Researcher: The binder covers a face of bacterial CcmA, a cell shape protein, made mostly of strands, with a helix alongside. It is a nanobody, and both chains are numbered sequentially.

Target: MAKNEVVPQINEVNRIAGGTELRGTLITTSDIRIDGFFEGKIQTRGKVVIGENAQFIGDLFCGSADIWGKMEGNLVTGHQAGFKSKAKFEGALQCNRISIEEGAHFNGTCRMITEAEYAEMIEKYNSSARKTK

Starting binder: EVQLVESGGGLVQAGGFLRLSCELRGSTFRASTMAWFRQAPGKEREFVAGMNLETDYAEFVKGRFTISRDNAKSTVYLQMSSLKPEDTAIYFCARWQFSVLSTDEEDYDYWGRGTQVTVSS

The predicted pose of the binder on its target:
Amino acid sequence: MAKNEVVPQINEVNRIAGGTELRGTLITTSDIRIDGFFEGKIQTRGKVVIGENAQFIGDLFCGSADIWGKMEGNLVTGHQAGFKSKAKFEGALQCNRISIEEGAHFNGTCRMITEAEYAEMIEKYNSSARKTK
Amino acid sequence: EVQLVESGGGLVQAGGFLRLSCELRGSTFRASTMAWFRQAPGKEREFVAGMNLETDYAEFVKGRFTISRDNAKSTVYLQMSSLKPEDTAIYFCARWQFSVLSTDEEDYDYWGRGTQVTVSS
């Protein structure tokens, strides 16, 4: 009897629709599109898009990011972070490559990191899980 | 330039109370993890309480200390009650830019200068 092999879906995307408010932690390997409100922690190897009418607050670790809307907090990318002309960013950016379109609001700090540093930051972030006695 | 400005320490009798304050300047407060550590003479620095969207307390202060914050003032507080002589220590405010609670002092990127709390018997 032959085993059935599951073929990954080509365009797997986790999408937070407009009008949605979500607070928590999202850990995935897929791309993510946020068109609503998200507060918390996201970790993915994929690309994250913060839509023009969306807001993200918290920690975002991803392969690459495109910010069209509002973000406050920490953005850490292994590759590119892009800020479109209507983006409003406040916080800290650590990325391998950066692109900022004319008109974007960027209020904060930026540190350029290597892919190796990105991997180290993820390890530290994950290993810093809360410890209680 | 990130700075932590502490206040509220002092001398108090056992059973008393104090409120410590720590203001974060020069960085995003709401998405940060704020924590209090303490160091008694001759001892290692130890976690007391921490906060982001969640809170955590060291077992030895549960029920006596309360951590809270005011986002508008970029300030975290430690309300200390039922104080004991063994609570005597230098209390440090610490901040980590990420929203992950940690009891490991090495995870924190900025530290205040500390404020002395002395509890007499």
């Amino acid at each position: 009897m032959a085993k059935n092999e599951v073929v990954p879906q080509i365009n797997e995307v986790n999408r937070i629709a407009g009008g949605t408010e979500l607070r928590g932690t999202l850990i995935t390997t897929s791309d993510i599109r946020i068109d609503g409100f998200f507060e918390g922690k996201i970790q993915t190897r994929g690309k994250v898009v913060i839509g023009e009418n969306a807001q993200f607050i918290g920690d975002l670790f991803c392969g690459s990011a495109d910010i069209w809307g509002k973000m406050e907090g920490n953005l850490v990318t292994g590759h590119q972070a892009g800020f479109k002309s209507k983006a409003k960013f406040e916080g800290a950016l650590q990325c391998n490559r950066i692109s900022i379109e004319e008109g974007a609001h960027f209020n904060g700090t930026c540190r350029m990191i290597t892919e190796a540093e990105y991997a180290e930051m993820i390890e530290k972030y994950n290993s810093s899980a809360r410890k209680t006695k | 330039e990130v700075q932590l400005v502490e206040s509220g320490g002092g001398l108090v009798q056992a059973g008393g109370f104090l409120r410590l304050s720590c203001e974060l300047r020069g960085s995003t407060f709401r998405a940060s993890t704020m924590a209090w550590f303490r160091q008694a003479p001759g001892k290692e620095r130890e976690f007391v309480a921490g906060m982001n969207l969640e809170t955590d307390y060291a077992e030895f202060v549960k029920g006596r200390f309360t951590i809270s914050r005011d986002n508008a003032k970029s300030t975290v507080y430690l309300q200390m009650s039922s104080l004991k002589p063994e609570d005597t220590a230098i209390y440090f405010c610490a901040r980590w830019q990420f929203s992950v609670l940690s009891t490991d002092e090495e995870d924190y990127d900025y530290w205040g200068r500390g404020t002395q709390v002395t509890v007499s018997s």

Modeller: Every structure and outcome here is computed from a predicted interface, not measured. Each step mutates the template, meaning the best binder so far.

Researcher: Take T28A with F98R. Thr28 in CDR1 touches target Glu72, and Phe98 in CDR3 rests against target Asp59, Phe61, Asn74, Val76, Met121 and Tyr125. Would these mutations make binding worse or better?

Modeller: Worse, by prediction, and the binder has no reliable placement. A charge probably suits that largely hydrophobic patch poorly, though T28A may contribute.

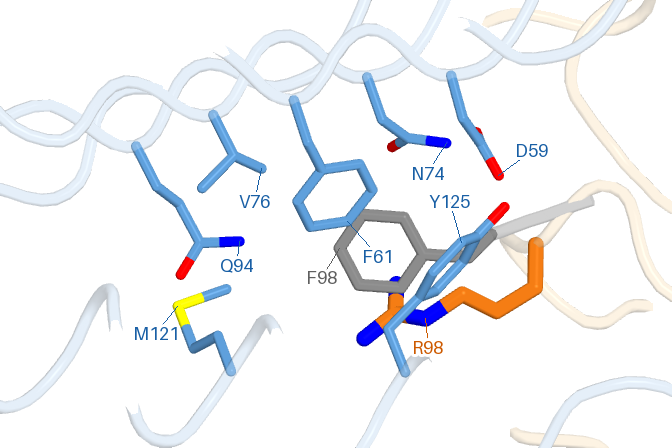
F98R near target Phe61, Val76 and Tyr125, with the old side chain gray, the new one orange and target residues blue. These views use one predicted model apiece and draw its polar contacts as dashes; a bond that most other predictions lack is treated as absent in the text.

Researcher: How would F98D with S99F fare? Alongside Phe98, Ser99 makes backbone hydrogen bonds to target Lys41 and Asp59.

Modeller: Likely worse than the template, with an uncertain pose. Aspartate would put a negative charge near target Asp59, but the mutations cannot be separated.

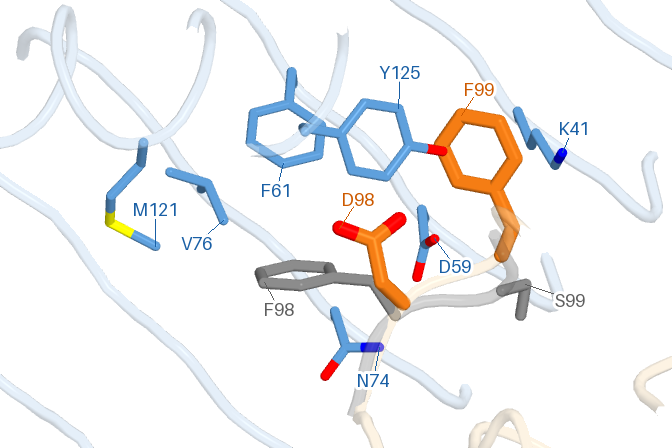
S99F and F98D overlaid on the template's pose, near target Lys41, Asp59 and Phe61.

Researcher: Gln97 makes a backbone hydrogen bond to target Asn74. Would Q97N with F98Q bind less well?

Modeller: Yes, in the prediction, which finds no dependable arrangement. Glutamine is neutral, so losing the ring at 98 may matter even without an added charge.

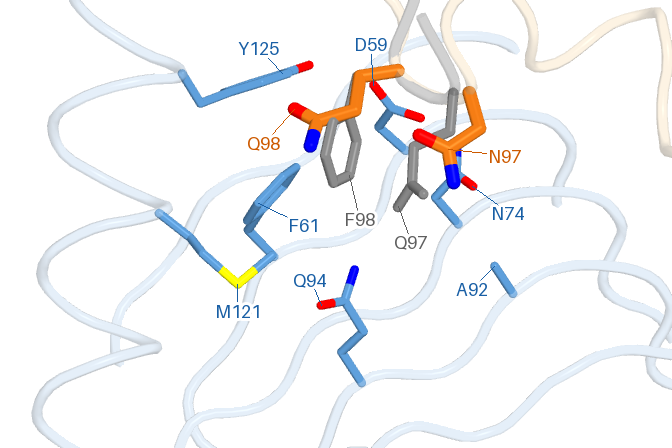
F98Q and Q97N near target Phe61, Asn74 and Tyr125.

Researcher: Does F98P with T103S bind more tightly? Besides Phe98, this replaces CDR3's Thr103, which grazes target Lys131 and Thr132.

Modeller: No, it is predicted to bind less tightly, and its position is unclear. Proline is the likelier cause, since it removes the aromatic surface and constrains the backbone.

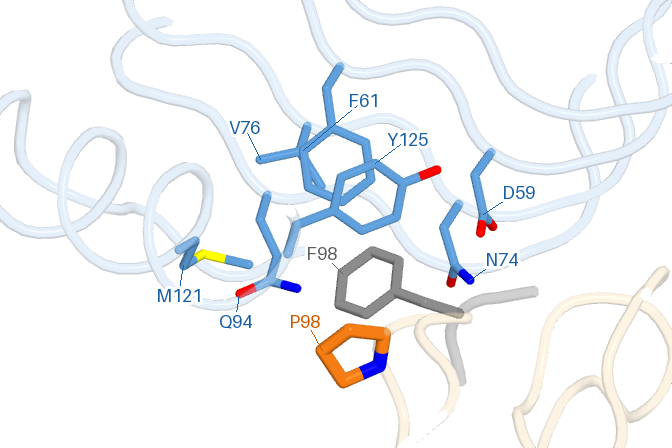
F98P near target Phe61, Val76 and Met121.

Researcher: Asp56 in CDR2 also brushes target Lys131 and Thr132. Is D56G likely to make the binder stickier?

Modeller: No, likely unchanged. Gly56 makes no lasting contact with the target, and Phe98 loses touch with target Met121. The aspartate seems to contribute little. The template stays.

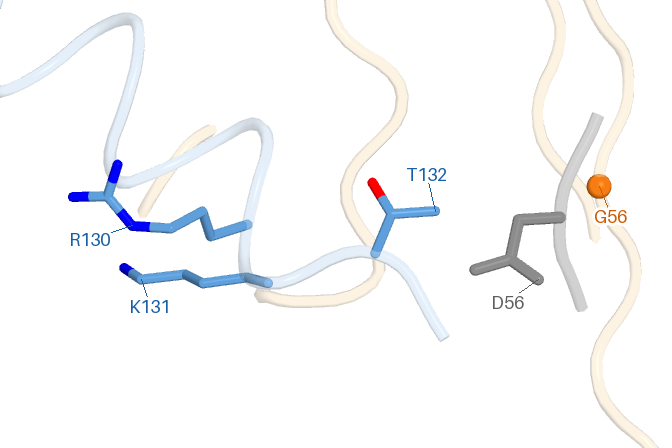
D56G near target Arg130, Lys131 and Thr132.

Researcher: Ala31 in CDR1 lightly meets target Gly58, Asp59, Gly73 and Asn74, while Thr103 skims target Lys131 and Thr132. Would A31G with T103E hurt or help?

Modeller: It is predicted to hurt, leaving the pose unresolved. Glycine might loosen CDR1, but such faint contacts explain little.

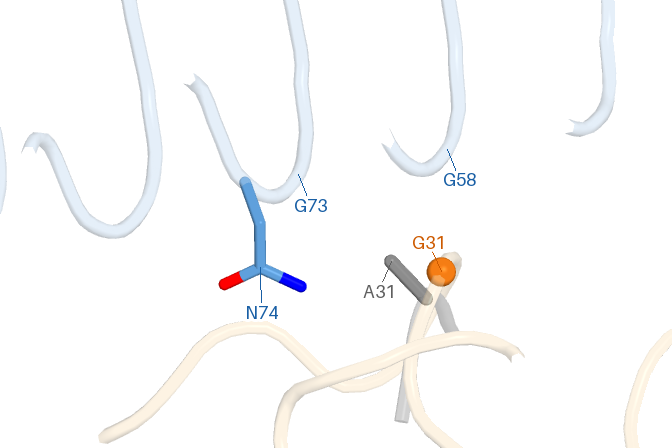
A31G near target Gly58, Gly73 and Asn74.

Researcher: How would T103D alone fare, at that same spot near target Lys131?

Modeller: Likely on par with the template, which stays. Asp103 forms no stable contact despite the nearby lysine. An acid seems tolerated here, hinting that A31G caused the previous loss.

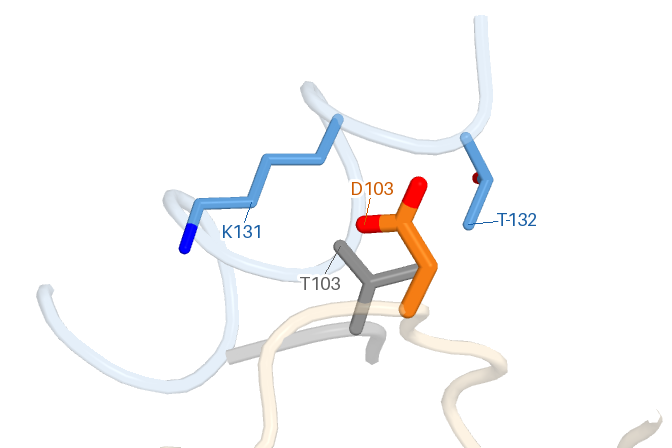
T103D near target Lys131 and Thr132.

Researcher: Arg30 in CDR1 forms a salt bridge with target Glu39, and Val100 in CDR3 lies against the target helix at Tyr125 and Ser128. Would R30P with V100L bind less well?

Modeller: Yes, as modelled, and no trustworthy pose emerges. Proline cannot make the salt bridge and leucine may crowd the helix, so either could be responsible.

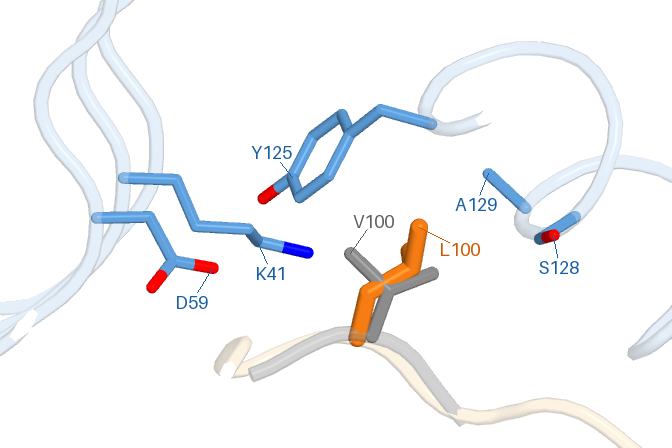
V100L near target Tyr125, Ser128 and Ala129.

Researcher: Leu53 in CDR2 leans on target Glu39, and Ser102 in CDR3 just reaches target Ser128. Does L53F with S102G bind more tightly?

Modeller: Yes, by prediction, and it becomes the template. Phe53 spreads over target Glu39, Gly40, Ile57 and Gly58, while Gly102 grazes target Thr132. Binder Trp96 and Asp107 lose their contacts with target Ser128. The ring may suit the flat surface around the glycines, or Gly102 may let CDR3 settle differently.

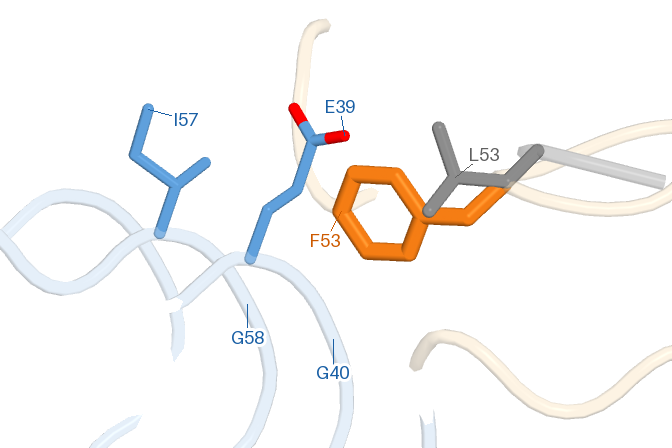
L53F near target Glu39, Gly40, Ile57 and Gly58.

Researcher: Ser99 holds target Lys41 and Asp59 through backbone hydrogen bonds. Is S99L likely to make the binder stickier?

Modeller: Yes, likely stickier, so it joins the template. Leu99 keeps those bonds and nestles against target Gly40, Lys41, Gly58 and Asp59. It probably fills room that the glycines leave open. Binder Phe53 also shifts from target Ile57 toward Gly24 and Lys41.

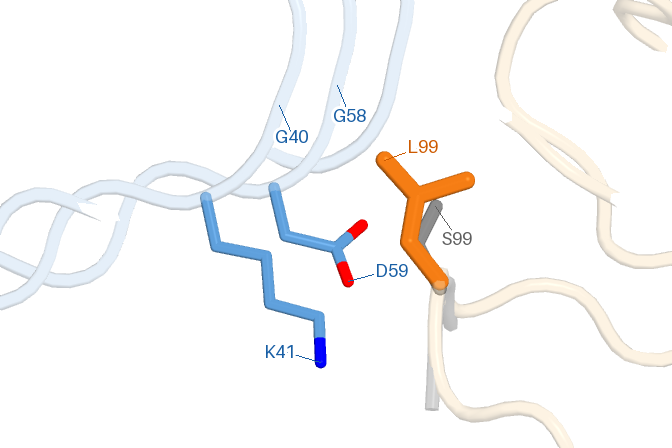
S99L near target Gly40, Lys41, Gly58 and Asp59.

Researcher: Phe53 now covers target Gly24, Gly40 and Lys41, and Phe98 meets target Asp59, Phe61, Asn74 and Tyr125. Would F53H with F98N make binding worse or better?

Modeller: The prediction is far worse, with no credible placement. Both hydrophobic rings give way to polar side chains, plausibly weakening both patches at once.

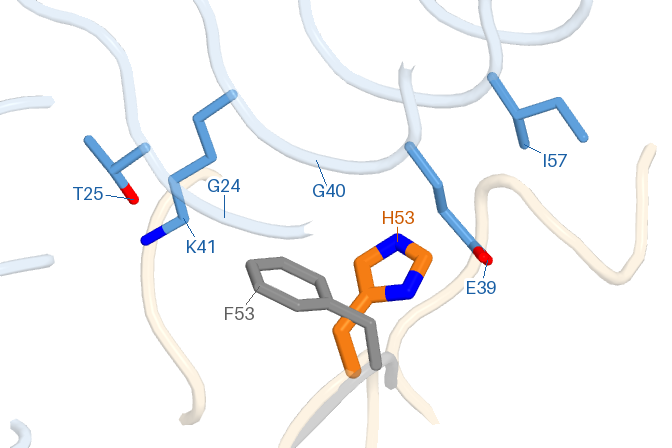
F53H overlaid on the template's pose, near target Gly24, Gly40 and Lys41.

Researcher: How would Q97F fare, given Gln97's backbone bond to target Asn74?

Modeller: Likely worse than the template. Yet Phe97 keeps the bond and lies against target Asn74, Gly91 and Ala92, while binder Asp104 gains a salt bridge with target Lys131. The contacts do not explain the loss, and more of them need not mean a better design.

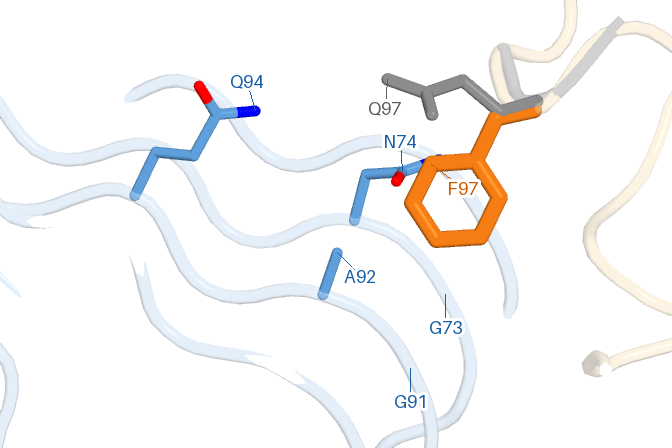
Q97F near target Asn74, Gly91 and Ala92.

Researcher: Arg30 pairs with target Glu39 and touches target Ile57, though it sits near the like-charged target Arg23. Val100 still meets target Tyr125 and Ser128. Would R30L with V100T bind less well?

Modeller: Yes, that is the prediction. The binder shifts, bringing Leu30 to target Glu90 and Thr100 to target Thr132. Losing the salt bridge and the original helix contacts probably outweighs any relief from repulsion.

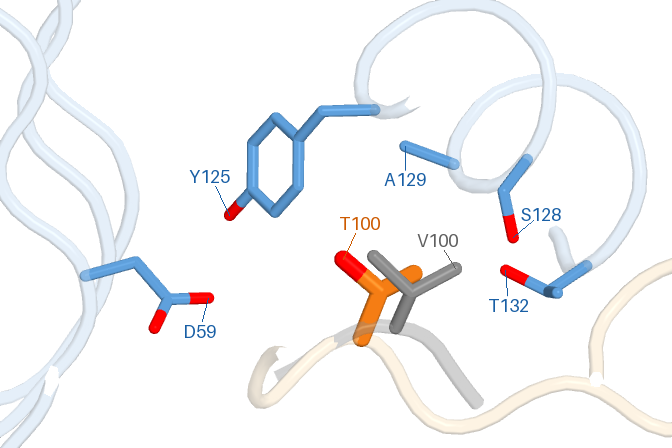
V100T near target Tyr125, Ser128 and Thr132.

Researcher: Does Q97L with L99Y bind more tightly? Gln97 bonds to target Asn74, and Leu99 sits by target Gly40 and Gly58 while bonding to target Lys41 and Asp59.

Modeller: No, it is predicted to bind far less tightly. Leu97 keeps its backbone bond. Tyr99 hydrogen-bonds to target Glu39 but loses the backbone bond to target Lys41, and the binder's framework Arg69 loses its salt bridge with Glu39. Tyrosine may be too bulky, though Q97L could share the blame.

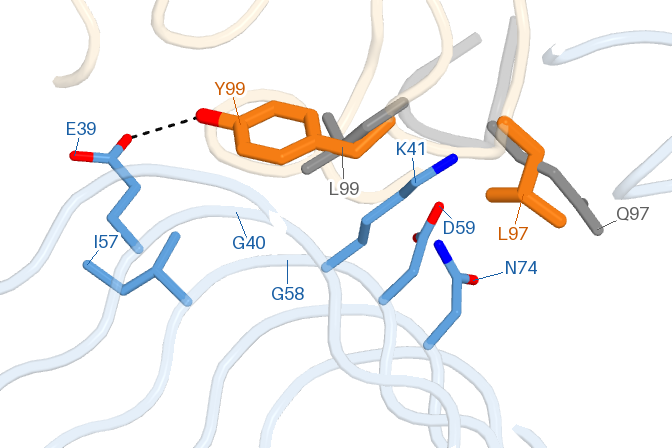
L99Y and Q97L near target Glu39, Lys41, Asp59 and Asn74.

Researcher: Is F53L with F98W likely to make the binder stickier? Phe53 rests on target Gly24, Gly40 and Lys41, and Phe98 on target Asp59, Phe61, Asn74 and Tyr125.

Modeller: Yes, likely stickier, and both are kept. Leu53 returns to target Glu39. Trp98 keeps the phenylalanine's partners and regains target Val76 and Met121. Its larger ring plausibly fills the patch better, although neither mutation is isolated.

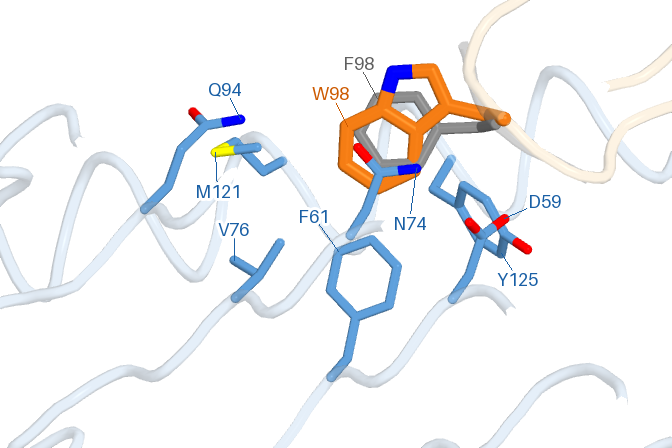
F98W near target Phe61, Val76, Met121 and Tyr125.

Researcher: Which design is best overall?

Modeller: That last one, carrying F98W, S99L and S102G. It is predicted to bind far better than the start, with a confidently modelled interface.

Final binder: EVQLVESGGGLVQAGGFLRLSCELRGSTFRASTMAWFRQAPGKEREFVAGMNLETDYAEFVKGRFTISRDNAKSTVYLQMSSLKPEDTAIYFCARWQWLVLGTDEEDYDYWGRGTQVTVSS

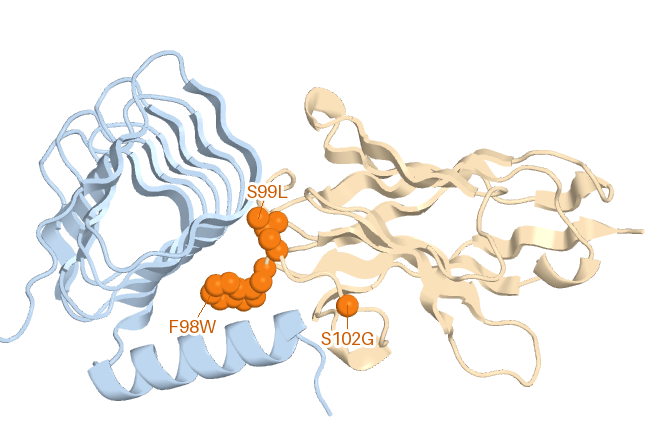
The final complex, with the target pale blue, the binder pale orange and side chains that differ from the start as orange spheres.

Researcher: What does this target want from a binder?

Modeller: The predictions favor a CDR3 with a large aromatic at 98, against target Phe61, Val76, Met121 and Tyr125, and leucine at 99, beside target Gly40 and Gly58. They favor keeping the backbone bonds from 97 and 99 to target Asn74, Lys41 and Asp59, with glutamine at 97 and valine at 100 against the helix. Binder Arg30 and Arg69 pair with target Glu39, and binder Asp104 and Asp107 with target Lys131. Leucine and phenylalanine both appear workable at 53, while 56 and 103 seem to contribute little.

The predictions argue against phenylalanine at 97. They also disfavor charged or polar residues or proline at 98, aromatics at 99, and replacing Arg30, Ala31 or Val100, though all of that evidence comes from paired mutations.